# Mutations in a minibinder against a MarR family regulator

The target is a DNA-binding transcriptional regulator of the MarR family.

Target sequence: MERWPTTRLLSTAARLVEISWNEKLKSIGLTHAGVIAMQVLAAKGAITQAALAEVARVKAQTMGTTLARLELHGHITRQRSDSDRRSHVVTLTDAGSAALAEAVKLEQDVLSPVAVDTARLREELRIVVRGLAGLPAPEPEPSEGAADAADAAQS

Starting binder: KLSKEELEERFEKLADKKQKLYEEKEASLSSSGSEEDAEKAEFYFSLGSYYLKKFFKEIWEEQQ

In silico complex, binder last:
């Protein structure tokens, strides 16, 4: 790998991170889609299964399978909606909140055994993501930039 | 600075590209019949689309 293009190294690293995190999630009975579903529920509260699939950007069939697994482990409950009896409202349980917290810790552990400057790596990866997403680079923060930062903080 | 609508449009274009890639991968992996490969395809979809939307939201919030 010492002569690999940077793009190939990045793709390989991302794939290895995904494998490691997936293995850690499987060790506690979770999938990545399950973690996303629980993150959405924690942020938005109880919502319908259809809304959850849309927000999570997970196919409806995959969300159905994901929610069945979460319900089996007691991480969520599902009940028919009061406003639309044909839809189910999904609620995160206390056990689900605890499982989500554990999943977050496991994610942090993916890179913990790797001797890398995480802060520097994060900085560079943010630049790459913005550039490839077609987003403008953050403006350098000269004296006017300090005023803009102050405005954002006060809004 | 981009408006909220402009950011959402750019996100949706990228999400559509990723959705098409996921559908092509899912079709290939379903033909193989491997449950492990289907789980890997789900990870590609979930990681890209959900977290990409959160990244675009952070960009919008930075502009405020």
């Amino acid at each position: 790998m010492e002569r690999w293009p940077t793009t190939r190294l990045l793709s390989t690293a991302a794939r290895l991170v995904e494998i490691s995190w997936n293995e850690k999630l499987k060790s506690i009975g979770l999938t990545h889609a399950g973690v996303i579903a629980m993150q959405v529920l924690a942020a938005k509260g109880a919502i319908t299964q259809a809304a959850l699939a849309e927000v999570a950007r997970v196919k409806a069939q995959t969300m159905g399978t994901t929610l069945a697994r979460l319900e089996l482990h007691g991480h969520i409950t599902r009940q028919r909606s009061d406003s639309d009896r044909r839809s189910h409202v999904v609620t995160l349980t206390d056990a689900g909140s605890a499982a989500l917290a554990e999943a977050v810790k496991l994610e942090q552990d993916v890179l913990s055994p790797v001797a890398v400057d995480t802060a520097r790596l994060r900085e560079e990866l943010r630049i790459v993501v913005r550039g490839l997403a077609g987003l403008p680079a953050p403006e350098p923060e000269p004296s006017e930039g300090a005023a803009d930062a102050a405005d954002a903080a006060q809004s | 600075k981009l408006s909220k609508e402009e950011l959402e449009e750019r996100f949706e274009k990228l999400a559509d590209k990723k959705q098409k890639l996921y559908e092509e991968k899912e079709a290939s992996l379903s033909s193989s019949g491997s449950e492990e490969d289907a789980e890997k395809a789900e990870f590609y979809f979930s990681l890209g689309s959900y977290y990409l939307k959160k990244f675009f939201k952070e960009i919008w919030e930075e502009q405020q």

The structures and binding effects described here, however plausible, are predictions rather than measurements.

## Y22M + S46M

With Y22M + S46M, the binder is predicted to bind about as well as the starting design, which remains the incumbent. The mutations put methionine in the first and second helices, respectively. Neither design docks reliably, so no contacts can be assigned.

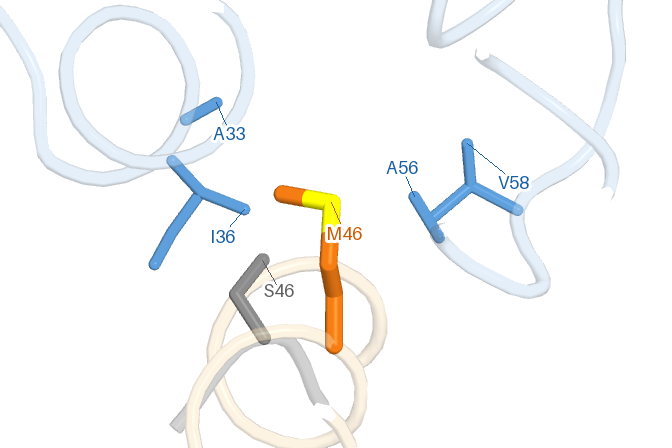
S46M with target A33, I36, A56 and V58, showing the old side chain in gray, the new in orange and target residues in blue. The close-ups each come from a single predicted structure, whose polar contacts are dashed; a bond that most other predictions lack is treated as absent in the text.

## E42Q + Y44D

Per the model, binding after E42Q + Y44D moves neither up nor down, and the incumbent stays. The mutant does adopt a defined pose, with Q42 lying against target V58, K59 and T62 and hydrogen-bonding to the latter two. However, D44 sits near target E18, where repulsion may offset any gain.

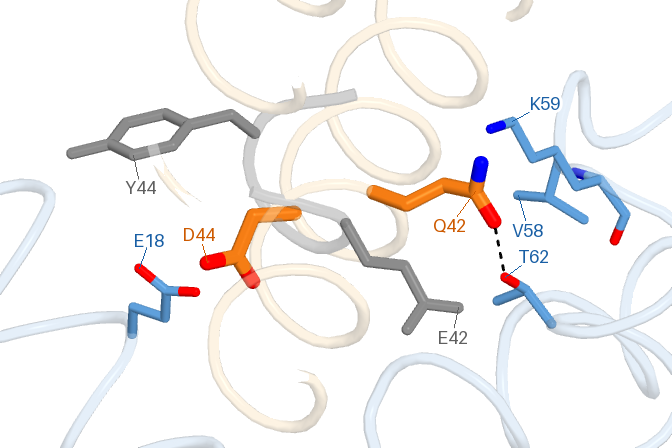
E42Q + Y44D with target E18, V58, K59 and T62, the old binder laid onto the new pose.

## L2M + E39Q + S46M + L47I

With L2M + E39Q + S46M + L47I, the incumbent is predicted to be outperformed, and all four mutations are carried forward. In the second helix, M46 nestles among target A33, I36, A56 and V58, and I47 meets target H32 and I36. Binder Q39 grazes target Q61 and T65, while M2, in the N-terminal loop, rests on target L135 and P136. Covering these largely nonpolar patches plausibly anchors the binder, although S46M brought no gain when paired with Y22M.

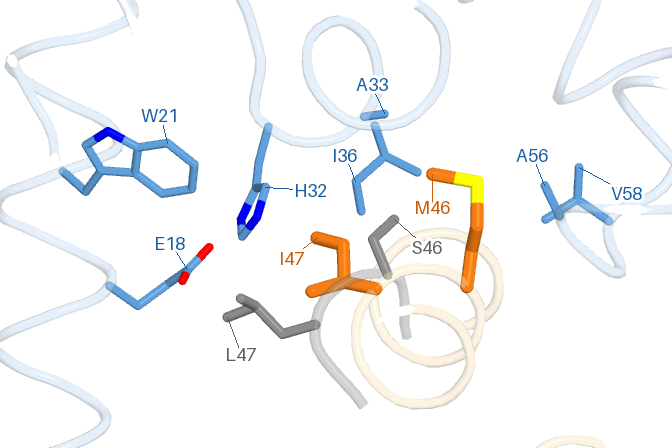
S46M and L47I with target residues including H32, A33, I36, A56 and V58.

## A15V + D37E

A15V + D37E probably improves binding, according to the model, and both are kept. In the first helix, valine makes fuller contact with target R57 than alanine does, perhaps using arginine's aliphatic stem. Position 37 has no stable target contact in either form, and binder Q39 gains a hydrogen bond to target T65. The two mutations' contributions cannot be separated.

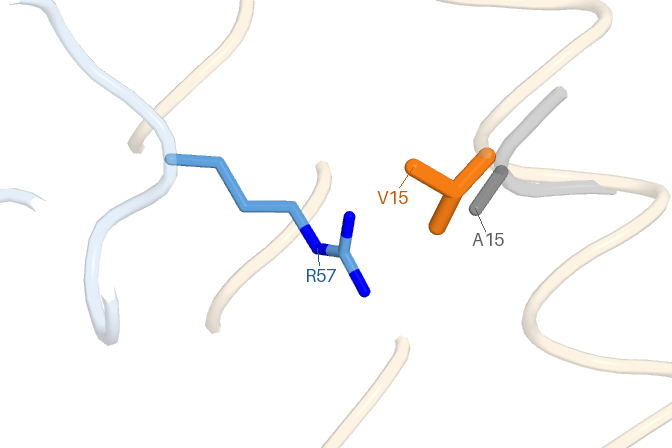
A15V with target R57.

## Q19K

With Q19K, predicted binding goes up, and the mutant becomes the incumbent. Neither glutamine nor lysine at this first-helix position touches the target consistently, so the contacts do not explain the gain.

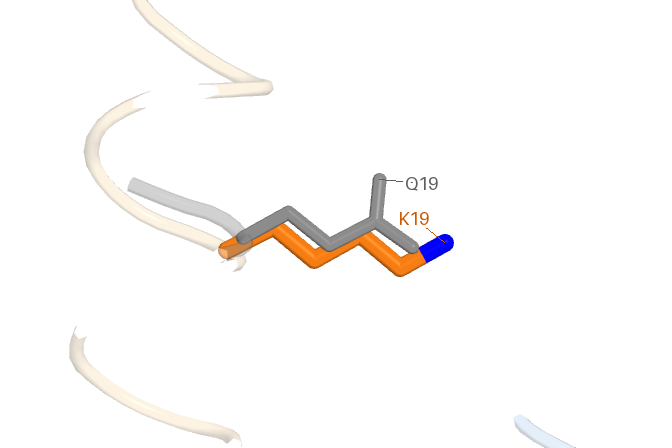
Q19K, with no target residue close enough to be drawn.

## F43Y + F56I

With F43Y + F56I, the binder is modelled to bind much more loosely, and the pair is dropped. Y43 keeps phenylalanine's contacts with target A33 and T62 and adds hydrogen bonds to target T66 and the T62 backbone. F56 covers target A133 and L135, whereas I56 only brushes L135. Binder K53 also comes near the like-charged target R57. Lost nonpolar contact at 56 is a plausible cause, but it is not isolated.

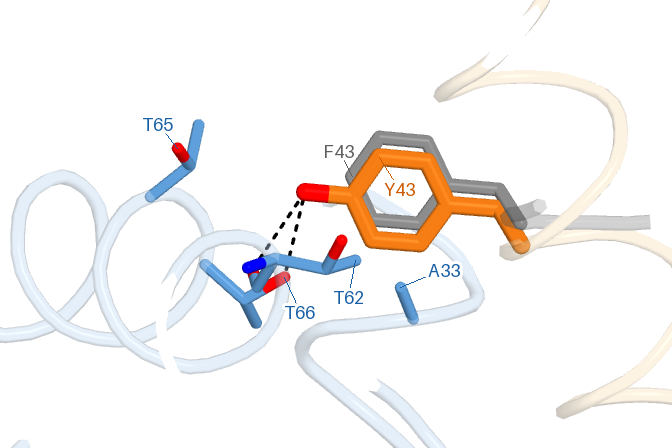
F43Y with target A33, T62, T65 and T66.

## M46Y + I47Y

Per the model, binding after M46Y + I47Y falls sharply, so the incumbent stands. Of methionine's partners, target A33, I36, A56 and V58, Y46 retains only V58, adding a hydrogen bond to the target K59 backbone. Y47 keeps isoleucine's contacts, reaches target W21 and hydrogen-bonds to target E107. Nearby contacts rearrange, with binder E42 losing target V58 and its bond to the K59 backbone. Two rigid rings seem to fit poorly here despite the new bonds.

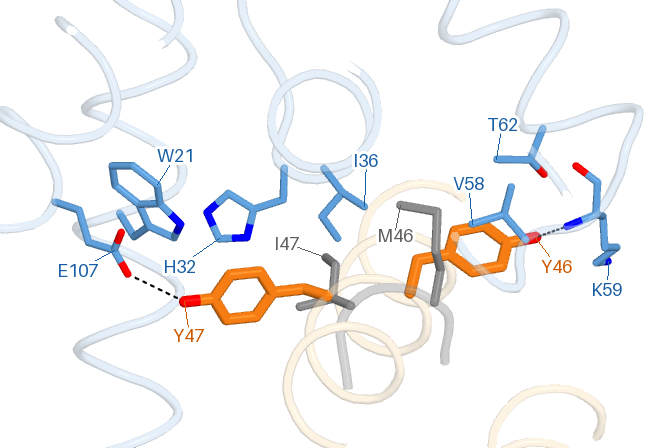
M46Y + I47Y with target W21, H32, I36, V58, K59, T62 and E107.

## S49V

S49V is expected to outperform the incumbent and is retained. Serine and valine both make only glancing contact with target R57, so the contacts offer no clear explanation. A more hydrophobic side chain may simply suit this edge of the second helix.

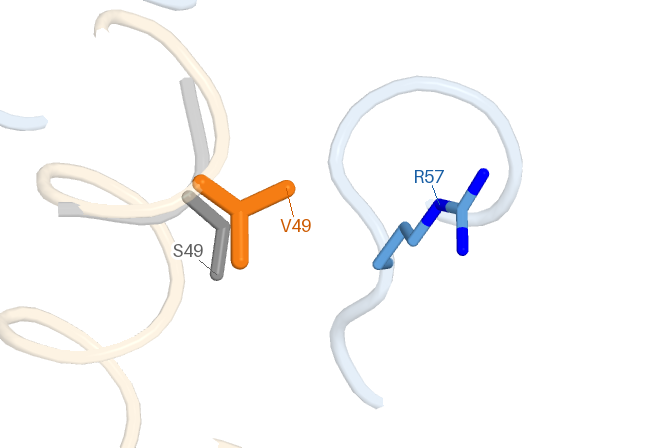
S49V with target R57.

## Q39W + E42I + I47K + E58Y

Q39W + E42I + I47K + E58Y probably impairs binding severely, by the model's estimate, and is discarded. The mutant has no dependable pose. In the incumbent, Q39 hydrogen-bonds to target T65, E42 engages target V58, K59 and T62, I47 contacts target H32 and I36, and E58 forms salt bridges with target R122 and R126. Three polar contact residues become hydrophobic while a nonpolar one gains a charge, and no single change can be blamed.

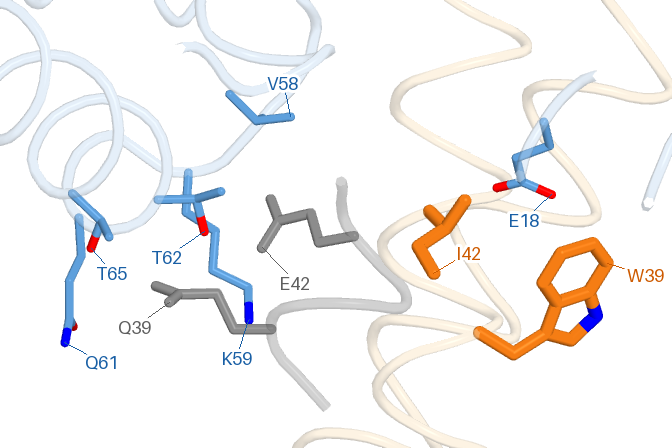
E42I and Q39W with target E18, V58, K59, Q61, T62 and T65, the mutant laid onto the earlier design's pose.

## Y50I

With Y50I, computed binding drops steeply, and tyrosine stays. Y50 lies against target I36 and Q39 and hydrogen-bonds to that glutamine. Isoleucine, shorter and without a hydroxyl, keeps only I36. Binder I47 also loses target I36, and binder E42 loses its salt bridge to target K59. This single mutation suggests that tyrosine's reach and polar tip help seat the second helix.

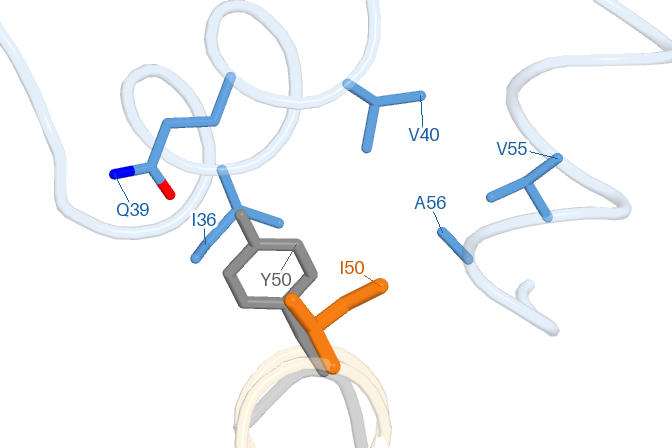
Y50I with target I36, Q39, V40, V55 and A56.

## V15W

With V15W, the binder is predicted to hold the target far more loosely, and valine is kept. V15 rests against target R57, but tryptophan finds no lasting target contact. R57 instead meets binder V49 and approaches the positively charged binder K53, while the salt bridge from binder E42 to target K59 disappears. The indole is probably too bulky to occupy valine's place.

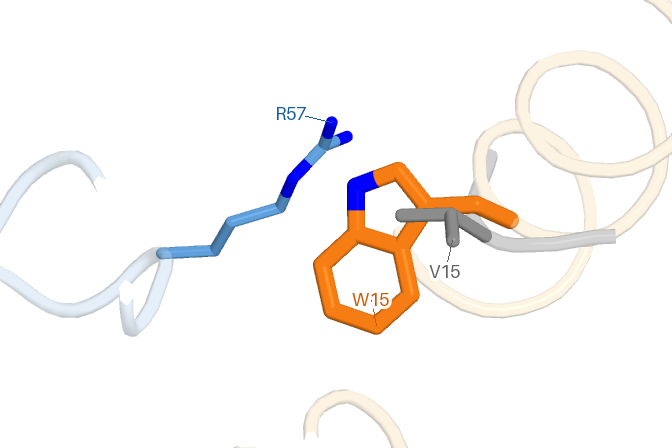
V15W with target R57.

## K1L + R10T + E42F + Y51L

Per the model, binding after K1L + R10T + E42F + Y51L declines greatly, and none of the four is kept. The mutant cannot be placed reliably. In the incumbent, K1 has no stable target contact and R10 only skims target A133, G134 and L135. E42 bonds to target K59 and T62, and Y51 both contacts and hydrogen-bonds to target H32. These last two are likelier sources of the loss, though neither is tested alone.

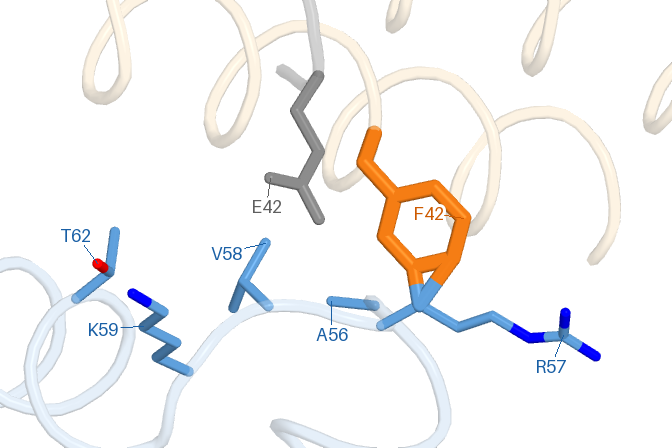
E42F with target A56, R57, V58, K59 and T62.

## E58L

Against E58L, the incumbent is predicted to be the better binder and is retained. E58, late in the second helix, forms salt bridges with target R122 and R126, whereas leucine makes no persistent contact. Binder F55 also loses target R126, V15 loses its close fit to target R57, and E42 its salt bridge to target K59. The arginine-rich patch appears to favor an acidic partner.

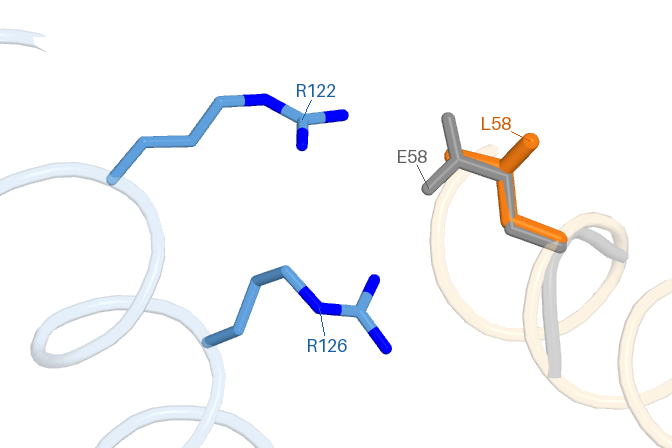
E58L with target R122 and R126.

## E42A + F43E

E42A + F43E probably strengthens binding, the model indicates, and both are carried forward. A42 gives up glutamate's hydrogen bonds and its salt bridge to target K59, keeping only contact with target T62. E43 loses phenylalanine's contacts with target T62 and T65 but still meets target A33, and it adds a hydrogen bond to target T66 and a salt bridge to target R69. Binder Q39 shifts its hydrogen bonding from target T65 to T66 and the T62 backbone.

The new polar network plausibly outweighs the losses, which include close contacts of binder V15 with target R57 and binder I47 with target I36. E42's bonds are evidently dispensable in this combination.

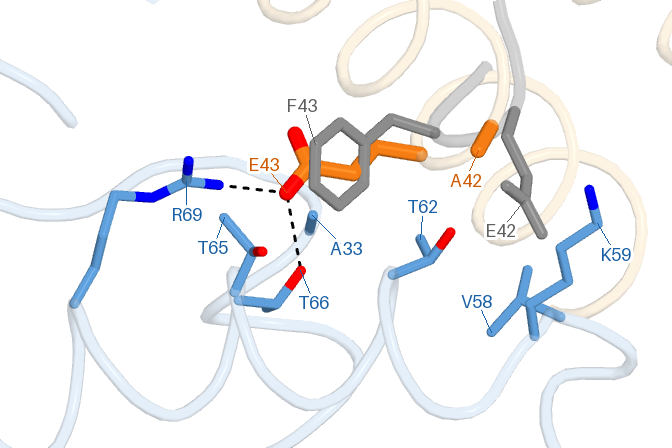
E42A + F43E with target A33, V58, K59, T62, T65, T66 and R69.

## V15A + F56L

With V15A + F56L, predicted binding goes down markedly, and the pair is rejected. Position 15 now only grazes target R57, whether valine or alanine. L56 keeps target L135 but loses A133, and binder Q39 loses its hydrogen bond to target T66. As with F56I, an aliphatic replacement covers less than the ring does, although again a second mutation could contribute.

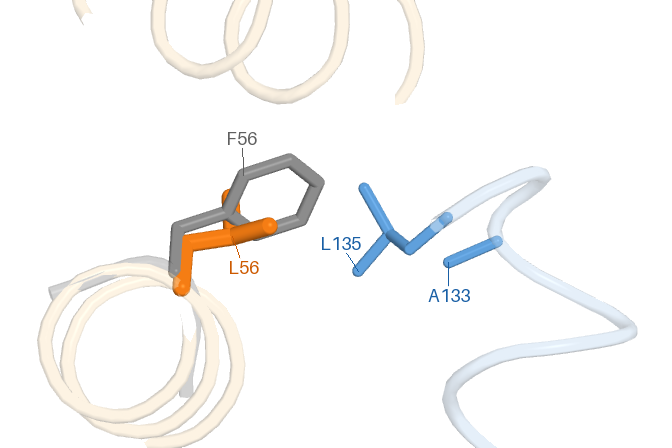
F56L with target A133 and L135.

## Y44R + I59V

With Y44R + I59V, the binder is expected to bind much like the incumbent, which stays. Y44 has only marginal contact with target E18, and arginine forms no stable pairing in its place. The shorter V59 keeps target L135 but loses R130. Both lost contacts appear to be minor.

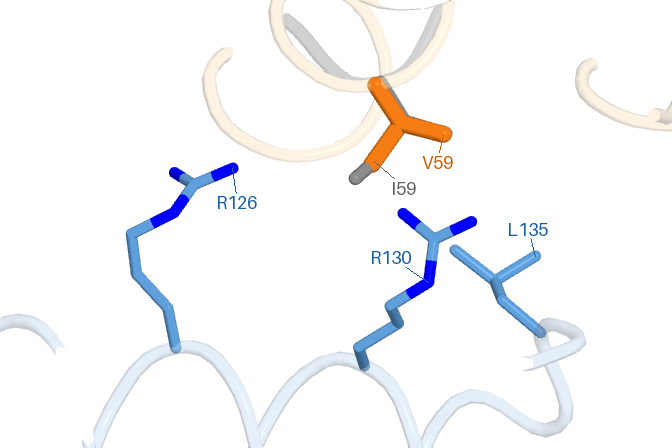
I59V with target R126, R130 and L135.

## F11Y + A42R + Y50I + F55Y

Per the model, binding after F11Y + A42R + Y50I + F55Y falls substantially, leaving the incumbent in place. Position 11 still skims target R57, and position 42 still meets target T62. Y55 adds target L135 to phenylalanine's contacts with V129 and R130. I50 touches target I36, V40, V55 and A56 but loses tyrosine's hydrogen bond to target Q39. Binder Q39 also leaves target T62, and binder E26 loses its salt bridge to target K59. Given its effect alone, Y50I is the leading suspect.

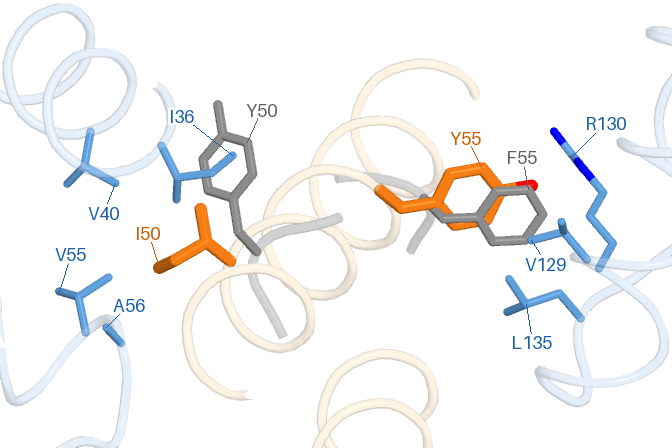
Y50I and F55Y with target I36, V40, V55, A56, V129, R130 and L135.

## E26R

E26R is predicted to roughly match the incumbent and is not adopted. In the first helix, a salt bridge to target K59 gives way to two neighboring positive charges. The tolerance of this reversal suggests that the pairing contributes little, perhaps because it is exposed to solvent.

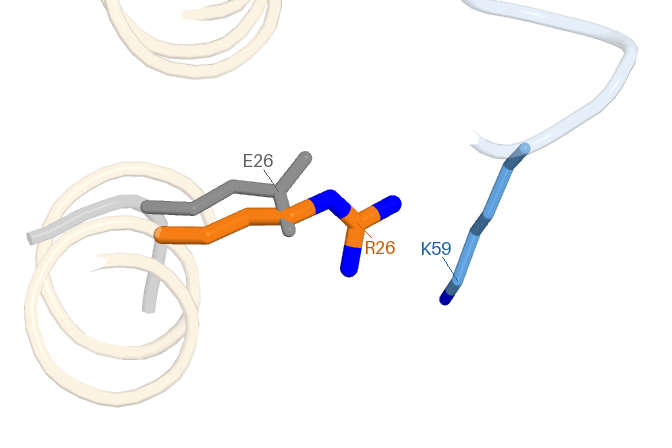
E26R with target K59.

## L21K

L21K probably makes no appreciable difference to modelled binding, and leucine stays. Neither side chain at this first-helix position has a stable target contact, consistent with the neutral result.

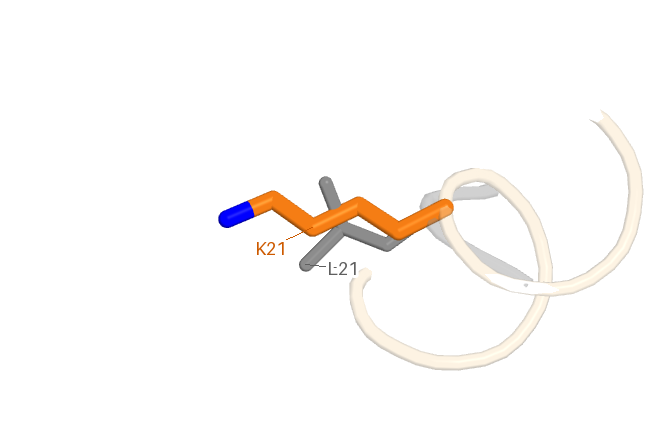
L21K, with no target residue close enough to be drawn.

## The final design

The best design is the incumbent established by E42A + F43E. Relative to the start, it carries L2M + A15V + Q19K + D37E + E39Q + E42A + F43E + S46M + L47I + S49V. It is predicted to bind far better, with a well-defined interface.

Final binder: KMSKEELEERFEKLVDKKKKLYEEKEASLSSSGSEEEAQKAAEYFMIGVYYLKKFFKEIWEEQQ

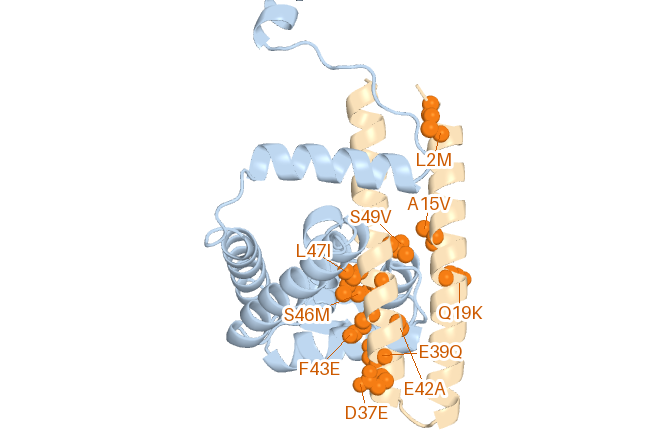
The final complex, with the target in pale blue, the binder in pale orange and side chains that differ from the start as orange spheres.

## What the target favors

The predictions favor an interface carried mainly by the binder's second helix. At its center, flexible M46 fits among target A33, I36, A56 and V58, with aliphatic I47 beside target H32 and A33. Y50 and Y51 combine ring contacts with hydrogen bonds to target Q39 and H32, respectively. Y50 has the most direct support, from a single mutation. Further along, F56 and binder M2 cover the nonpolar patch around target L135, while F55 meets target V129 and R130.

Polar residues are favored on either side of this core. Binder Q39 and E43, alongside a small A42, complement target T62, T66 and R69. Acidic side chains suit target R122, R126 and R130: replacing E58 weakens predicted binding, and E62 pairs with the latter two in the final model. Valine is favored at 15 and 49, near target R57, as is lysine at 19, although contacts do not explain the gains at 19 and 49.

The predictions argue against tryptophan at 15, isoleucine at 50 and leucine at 58. On the less direct evidence of combined mutations, they also disfavor paired tyrosines at 46 and 47 and aliphatic replacements for F56. Extra hydrogen bonds do not appear to compensate for a poorer nonpolar fit in the core.